An arginine projecting from a helix, its charged tip close to a patch of hydrophobic side chains, is the most distinctive residue of this site on a DUF4440 domain-containing protein from Pseudomonadota. The binder is a 77-residue minibinder. All structures and outcomes here are computed predictions, and real binding may differ.

Target sequence: MKRLLPILALSTLFLAGSALADDAQAIRQRLAEWTTAFNTGDKATACDLFSKTLVSDYRGQGEAGYAARCALITRALDDKARRFRYAADIKEVIVSGDLAVVRLTWTLTIEPGGAKSVEPGLDVFAREPDGKWRIIRYMAYEE

Starting binder sequence: EKTLEEIAEKAEDGATVTYTVPEEEAPDYVPFDPNNMNLSMDRGPIRIKVRGEREPLPDGLARITLRFRKEPNPDYQ

A model of the two together, with the target as the first chain:
């Protein structure tokens, strides 16, 4: 004589929460992979973080696209006189559907000599058709 | 030829250094901003800040201007 309650409603709520956490983690993983790739000289992986639709604006020089940013990465990693290293401090990741915004600070260290650049910025990520999160827009500056 | 680090260590607070090089030899210390740089270096109790500017000139040359500030290092014990 007792009514059976359906269990299905609890399962649905649990799955929705996991999907949002998975997207934020995927974006953090993309940034961690980039950091390792740059610091170990993997140009292809370092360029792959950026969408072919990239528009970026870094202090002083106006807009640049994918080809310009990949060329800068390549030149930095081919430099025989200097070794460049990045570390990221991810402040927040805000996900909304197939778009996300990341607020972060990159620290560039240059050897020899230990010079550094502290670079706060914002990255806009999109989930692209191949399922990867890529940067479609960013703005950054040096402190 | 002196490095940026050697120049910065010897520069006085507020100093400006200007020099000319072939454009292909102009320093590129920040991969994402080839024409401007803001760098810091810690030397014990002192933080040296360097602001760099790059100006193209005729005949494939570039003018580099470096501005130095020296301030207390907040991370020094």
């Amino acid at each position: 004589m007792k009514r059976l309650l359906p269990i299905l409603a609890l399962s649905t709520l649990f799955l929705a929460g996991s999907a949002l956490a998975d997207d934020a983690q995927a974006i953090r993983q993309r940034l961690a992979e980039w950091t390792t790739a740059f610091n170990t000289g993997d140009k292809a992986t370092a360029c792959d973080l950026f969408s072919k639709t990239l528009v970026s604006d870094y202090r002083g020089q106006g807009e640049a696209g994918y080809a310009a940013r990949c060329a800068l990465i390549t030149r930095a990693l081919d430099d025989k006189a200097r070794r460049f290293r990045y570390a990221a401090d991810i402040k927040e990741v805000i996900v909304s559907g197939d778009l996300a915004v990341v607020r972060l600070t990159w620290t560039l260290t240059i050897e020899p000599g230990g010079a550094k650049s502290v670079e706060p910025g914002l990255d806009v990520f999109a989930r692209e058709p191949d399922g990867k999160w890529r940067i479609i827009r960013y703005m950054a500056y040096e402190e | 030829e002196k490095t940026l680090e050697e120049i910065a260590e010897k520069a006085e607070d507020g100093a400006t250094v200007t020099y000319t090089v072939p454009e292909e030899e102009a320093p590129d210390y920040v991969p994402f901003d080839p024409n401007n740089m803001n760098l810091s270096m810690d030397r014990g109790p002192i933080r040296i800040k360097v602001r760099g500017e790059r100006e193209p000139l005729p005949d494939g040359l570039a003018r580099i201007t470096l501005r130095f500030r020296k301030e207390p290092n907040p991370d020094y014990q």

That arginine is the target's Arg75, initially paired with the binder's Asp28. Each variant is compared with the parent sequence, meaning the best design up to that point, and only a variant that improves on it is carried forward.

Problem: Rate E5Y, in the binder's first helix, for predicted binding: helps, hurts, or neutral?

Solution: Neutral. Glutamate rests against target Gly113. Tyrosine also reaches target Ala115 and Pro112, hydrogen-bonding to the latter's backbone, but the extra contact brings no evident benefit.

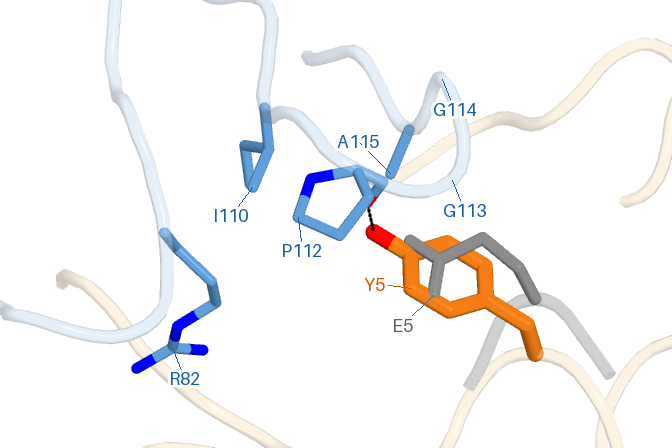
E5Y near target Pro112, Gly113 and Ala115, with the old side chain gray, the new one orange and target residues blue. Dashes in these pictures mark polar contacts in a single prediction; only those that persist from model to model count as bonds in the text.

Problem: Does the P27S variant, altered in the second helix, lose predicted affinity?

Solution: No, it gains predicted affinity and becomes the parent sequence. Proline has no stable partner, whereas serine makes a backbone hydrogen bond with target Arg82. Binder Pro31 also settles against Arg82, so the gain may come from a local adjustment of the chain.

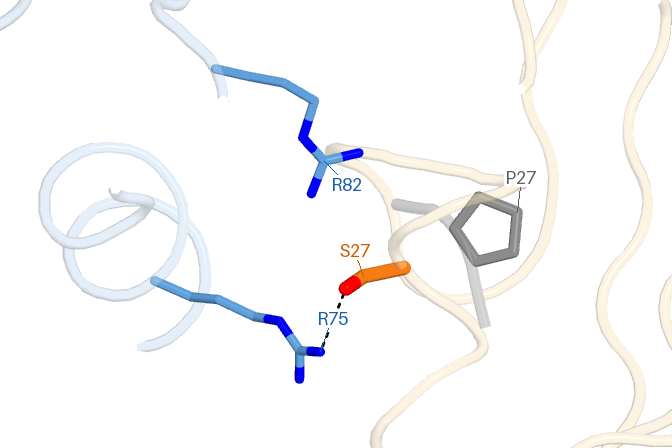
P27S with target Arg75 and Arg82.

Problem: Does S27P, together with M41F in the second strand, leave predicted binding intact?

Solution: No, the pair impairs it. The restored proline keeps the backbone bond to target Arg82, and phenylalanine touches target Ala115 as methionine does. However, binder Pro31 leaves target Arg82 and binder Leu39 leaves target Ile110. Neither mutation can be blamed alone.

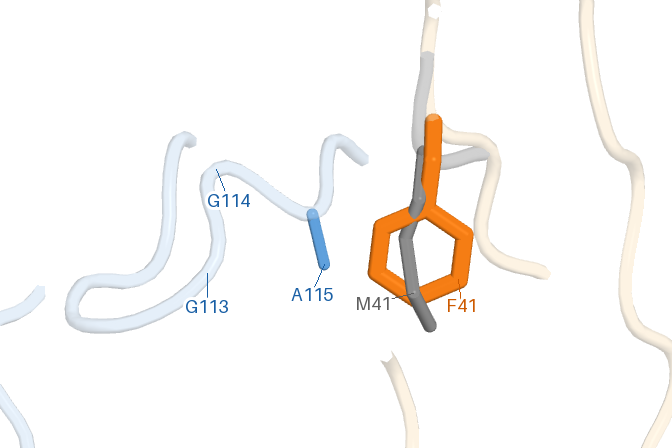
M41F beside target Gly113, Gly114 and Ala115.

Problem: Would you keep the E5F variant or drop it?

Solution: Drop it; predicted binding suffers badly. Phenylalanine lies against target Gly113, which glutamate only grazes in this parent, and binder Pro31 loses target Arg82. With the similar tyrosine tolerated earlier, the contacts do not explain so large a loss.

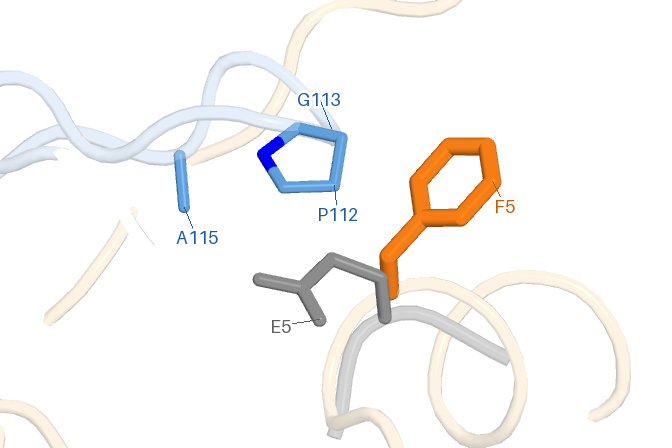
E5F with target Pro112, Gly113 and Ala115.

Problem: Evaluate the effect of R43M, in the second strand, on affinity for the target.

Solution: Predicted affinity decreases sharply. Arginine hydrogen-bonds to the backbone of target Gly113, and the variant cannot be placed reliably on the target. Methionine's side chain has no hydrogen-bond donor, which suggests that an anchor is lost.

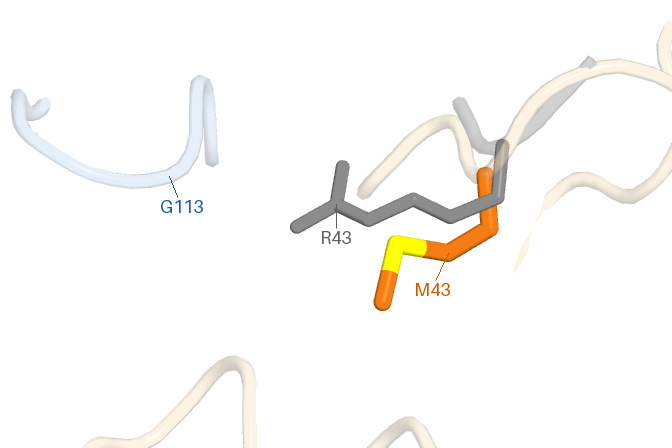
R43M overlaid on the parent's pose, near target Gly113.

Problem: Rate P31E in the loop plus S40Y in the second strand: helps, hurts, or neutral?

Solution: Hurts, by prediction. Proline nestles against target Arg82, Phe84 and Ile110. Glutamate gives up these contacts and sits near target Glu119 and Glu142, probably meeting repulsion. Tyrosine retains serine's backbone pairing with target Lys116 and adds contact with target Lys116 and Val118. The two effects cannot be separated.

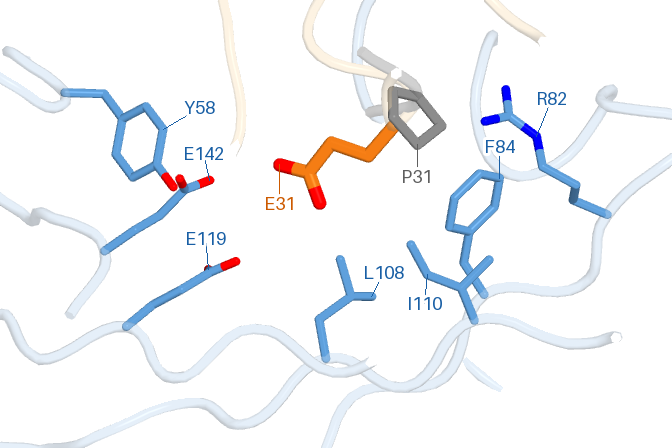
P31E with target Arg82, Phe84, Ile110, Glu119 and Glu142.

Problem: Does the L39E variant, altered in the second strand, lose affinity for the target?

Solution: Yes, much predicted affinity is lost. Leucine lies across target Ile110, Ala115 and Ser117, while the variant has no dependable bound arrangement. A charge is probably costly on this largely nonpolar patch.

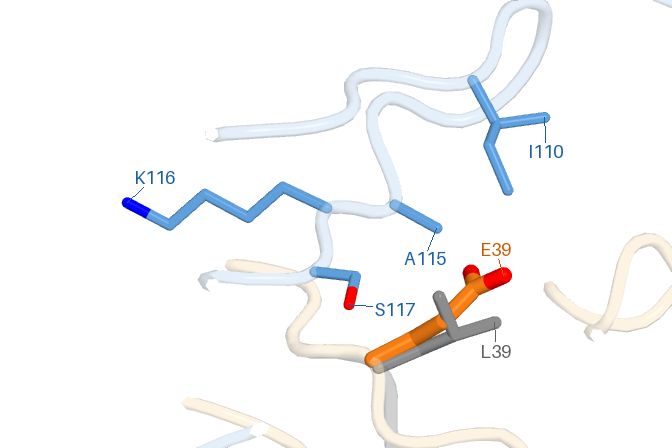
L39E overlaid on the parent's pose, with target Ile110, Ala115 and Ser117.

Problem: Does the loop mutation P34V leave predicted binding intact?

Solution: Yes, and it improves it, so Val34 joins the parent sequence. Valine keeps proline's contact with target Leu72 and adds target Gln61, while binder Asp33 gains a salt bridge to target Arg75. Removing the rigid ring may let the loop fit more closely.

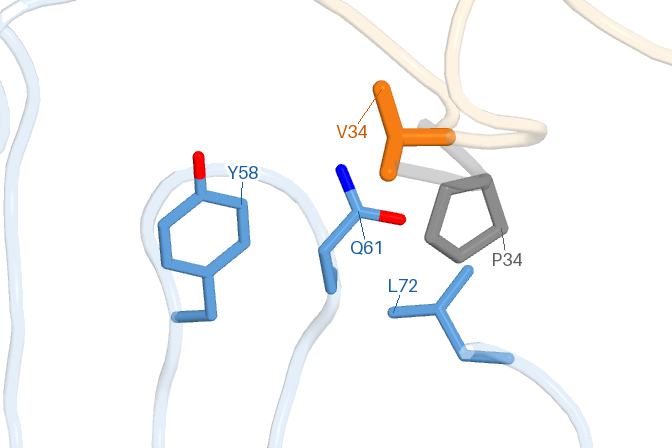
P34V with target Tyr58, Gln61 and Leu72.

Problem: Would you keep the variant carrying E5D and L39K or drop it?

Solution: Drop it; modelled binding suffers greatly. Aspartate touches target Gly113 as glutamate does. Lysine trades leucine's contact with target Ala115 for Ile110, Ser117 and a salt bridge to Glu142, while binder Pro31 and Phe32 lose contacts. Alongside L39E, this suggests that position 39 dislikes either charge, although E5D may contribute.

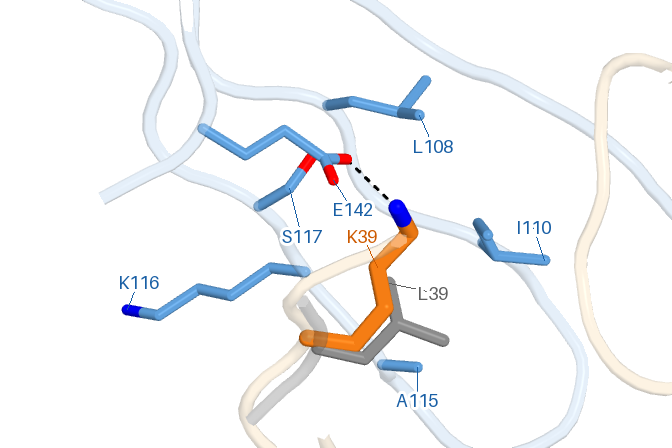
L39K with target Ile110, Ala115, Ser117 and Glu142.

Problem: Evaluate the effect on affinity of F32M in the loop with N36V in the second strand.

Solution: Predicted affinity increases, and both mutations are carried forward. Methionine keeps phenylalanine's contacts with target Ala76, Phe84 and Leu108 but sheds Phe38, Leu72 and Tyr86. Where asparagine only brushes target Arg59, valine rests on it and pairs with its backbone. Binder Asn35 also gains hydrogen bonds to target Gly60 and Gln61. Valine's preference for strands may help, but neither mutation is tested alone.

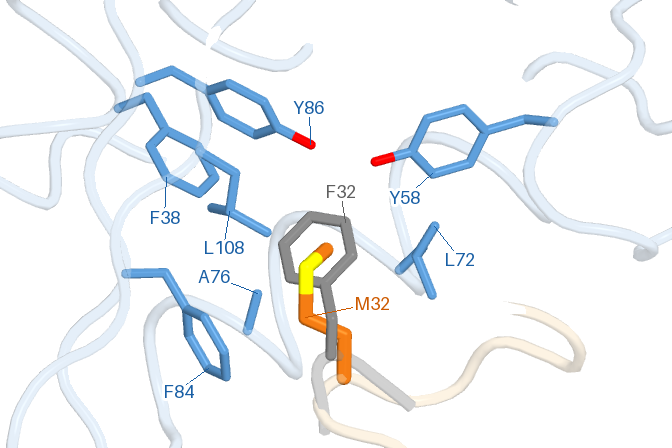
F32M among target Phe38, Leu72, Ala76, Phe84, Tyr86 and Leu108.

Problem: Rate P56D, in the third strand: helps, hurts, or neutral?

Solution: Neutral, by prediction. Neither residue makes lasting contact with the target, which probably explains the indifference. The parent sequence keeps proline.

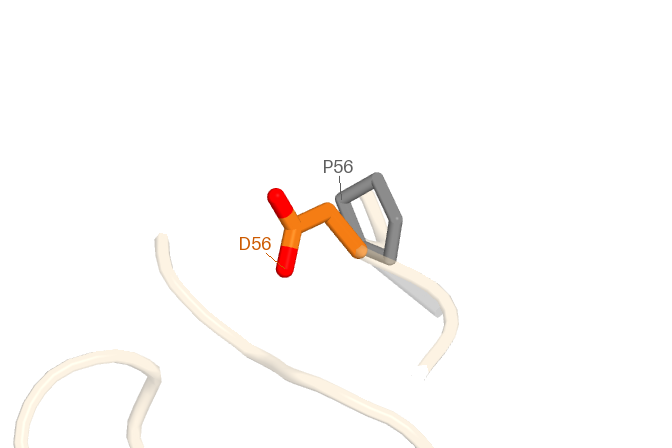
P56D, with no target residue near enough to draw.

Problem: Does the E5N variant lose affinity for the target?

Solution: No, predicted affinity is preserved. Asparagine exchanges glutamate's contact with target Gly113 for a hydrogen bond to the backbone of target Pro112, and binder Asp28 loses its backbone bond to target Arg82. Glu5 stays.

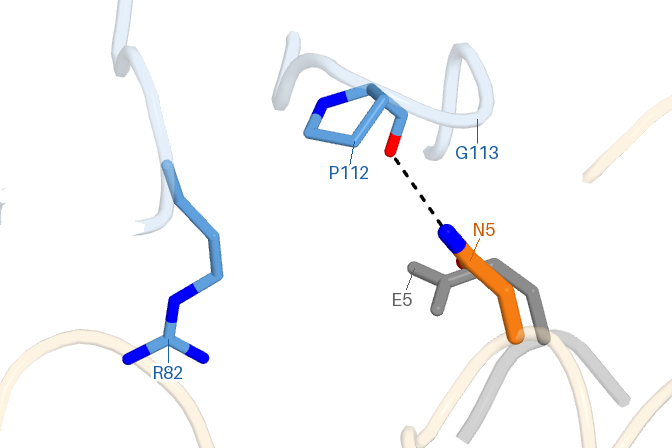
E5N near target Arg82, Pro112 and Gly113.

Problem: Does the loop mutation N35D leave predicted binding intact?

Solution: No, it impairs it. Through its backbone and side chain, asparagine hydrogen-bonds with target Arg59, Gly60 and Gln61, whereas aspartate merely skims Gln61. Aspartate has a similar shape but lacks the amide donor, which may unravel the network.

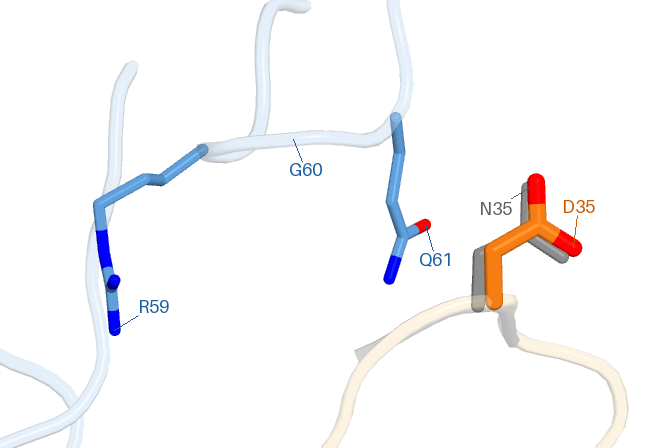
N35D with target Arg59, Gly60 and Gln61.

Problem: Would you keep the P31W variant or drop it?

Solution: Drop it; predicted binding falls steeply. Tryptophan retains proline's contacts with target Arg82, Phe84 and Ile110 and adds Ala115. Yet binder Met32 loses target Leu108, and binder Glu5 and Asp28 lose contacts too. The bulky ring may displace its neighbours, or the loop may need proline's shape here.

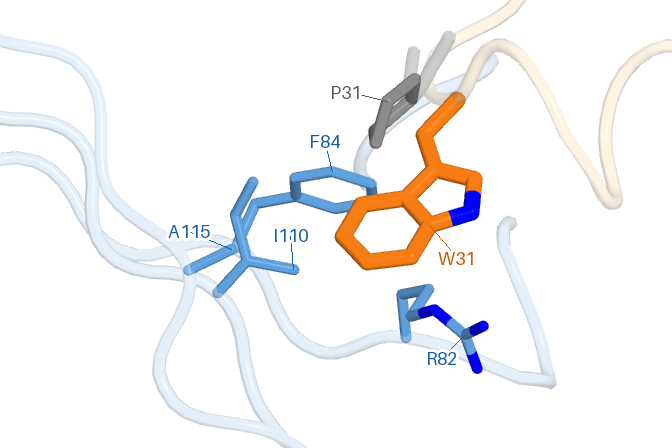
P31W with target Arg82, Phe84, Ile110 and Ala115.

Problem: Evaluate the effect of E5L on affinity for the target.

Solution: There is no discernible effect on predicted affinity. Leucine touches target Gly113 just as glutamate does. Some contacts lapse elsewhere, including a bond from binder Asn35 to target Gln61, at no apparent cost.

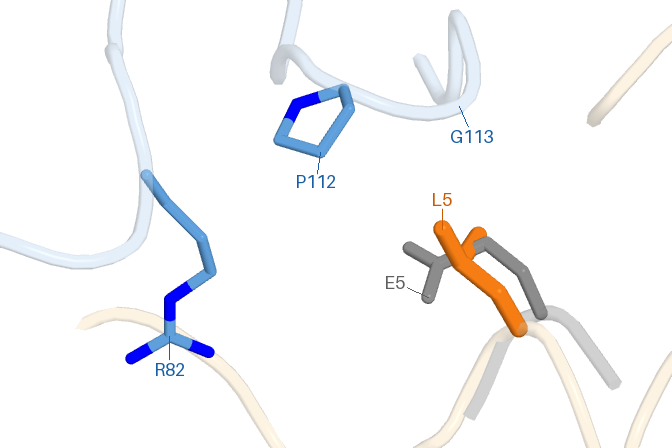
E5L near target Arg82, Pro112 and Gly113.

Problem: Rate the loop mutation D33Q: helps, hurts, or neutral?

Solution: Hurts severely, by prediction. Aspartate forms a salt bridge with target Arg75 and a backbone hydrogen bond with target Gln61. With uncharged glutamine the binder's placement becomes uncertain, suggesting that the charge pair holds the loop in position.

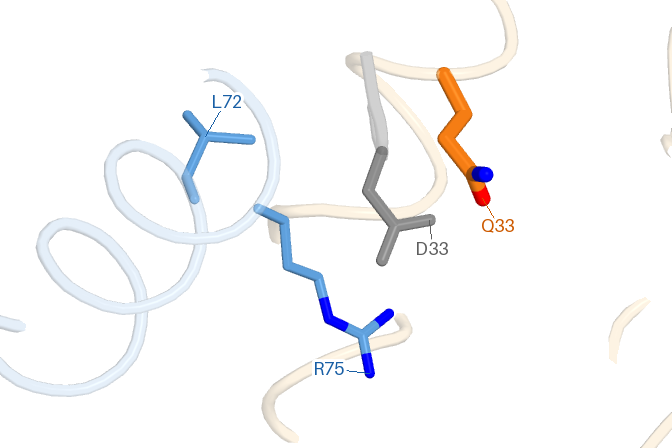
D33Q with target Leu72 and Arg75.

Problem: Does the N35Q variant lose affinity for the target?

Solution: Yes, predicted affinity is lost. Asparagine's hydrogen bonds to target Arg59, Gly60 and Gln61 give way to glancing contact. Glutamine carries the same amide one carbon farther out, so, taken with N35D, both length and chemistry appear to matter.

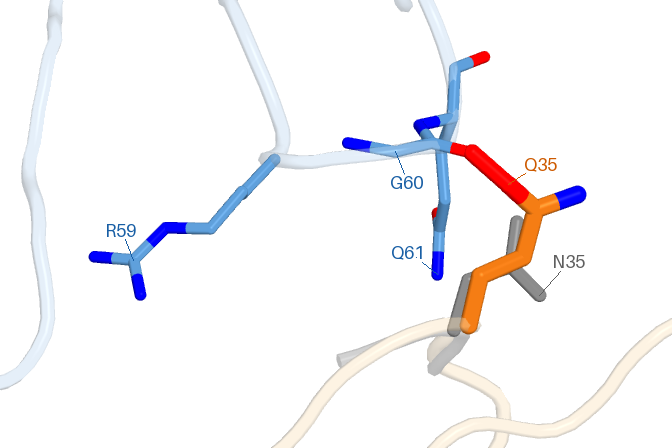
N35Q with target Arg59, Gly60 and Gln61.

The best design combines P27S, F32M, P34V and N36V. It is predicted to bind far better than the starting binder, with a confidently modelled interface.

Final binder sequence: EKTLEEIAEKAEDGATVTYTVPEEEASDYVPMDVNVMNLSMDRGPIRIKVRGEREPLPDGLARITLRFRKEPNPDYQ

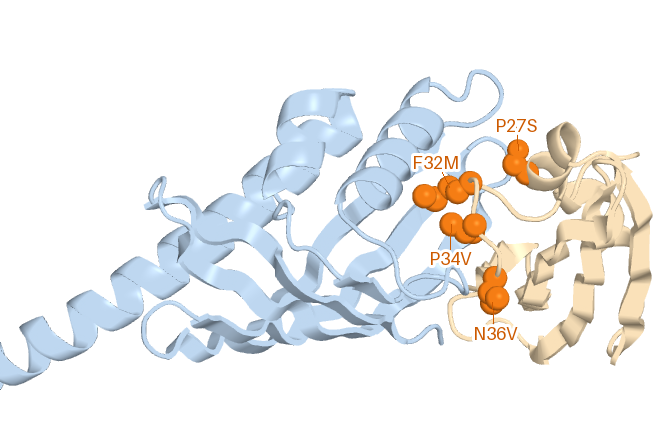
The final complex, with the target pale blue, the binder pale orange and side chains that differ from the start as orange spheres.

The predictions favor a binder whose loop and second strand carry the interface. The polar anchors appear to be a negative Asp33 facing target Arg75, the short amide of Asn35 at target Gly60 and Gln61, and Arg43 donating a hydrogen bond to target Gly113. Nonpolar side chains suit the surface between them: binder Pro31 and Met32 around target Phe84, and binder Leu39 on target Ala115. Binder Ser27 and Val34 are each preferred to proline, while Met32 and Val36 are supported only as a pair.

The predictions argue against charge at binder position 39, tryptophan and probably glutamate at 31, methionine at 43, and even close substitutes at 33 and 35. The mutations tried at positions 5 and 56 offer no gain, and phenylalanine at 5 is best avoided.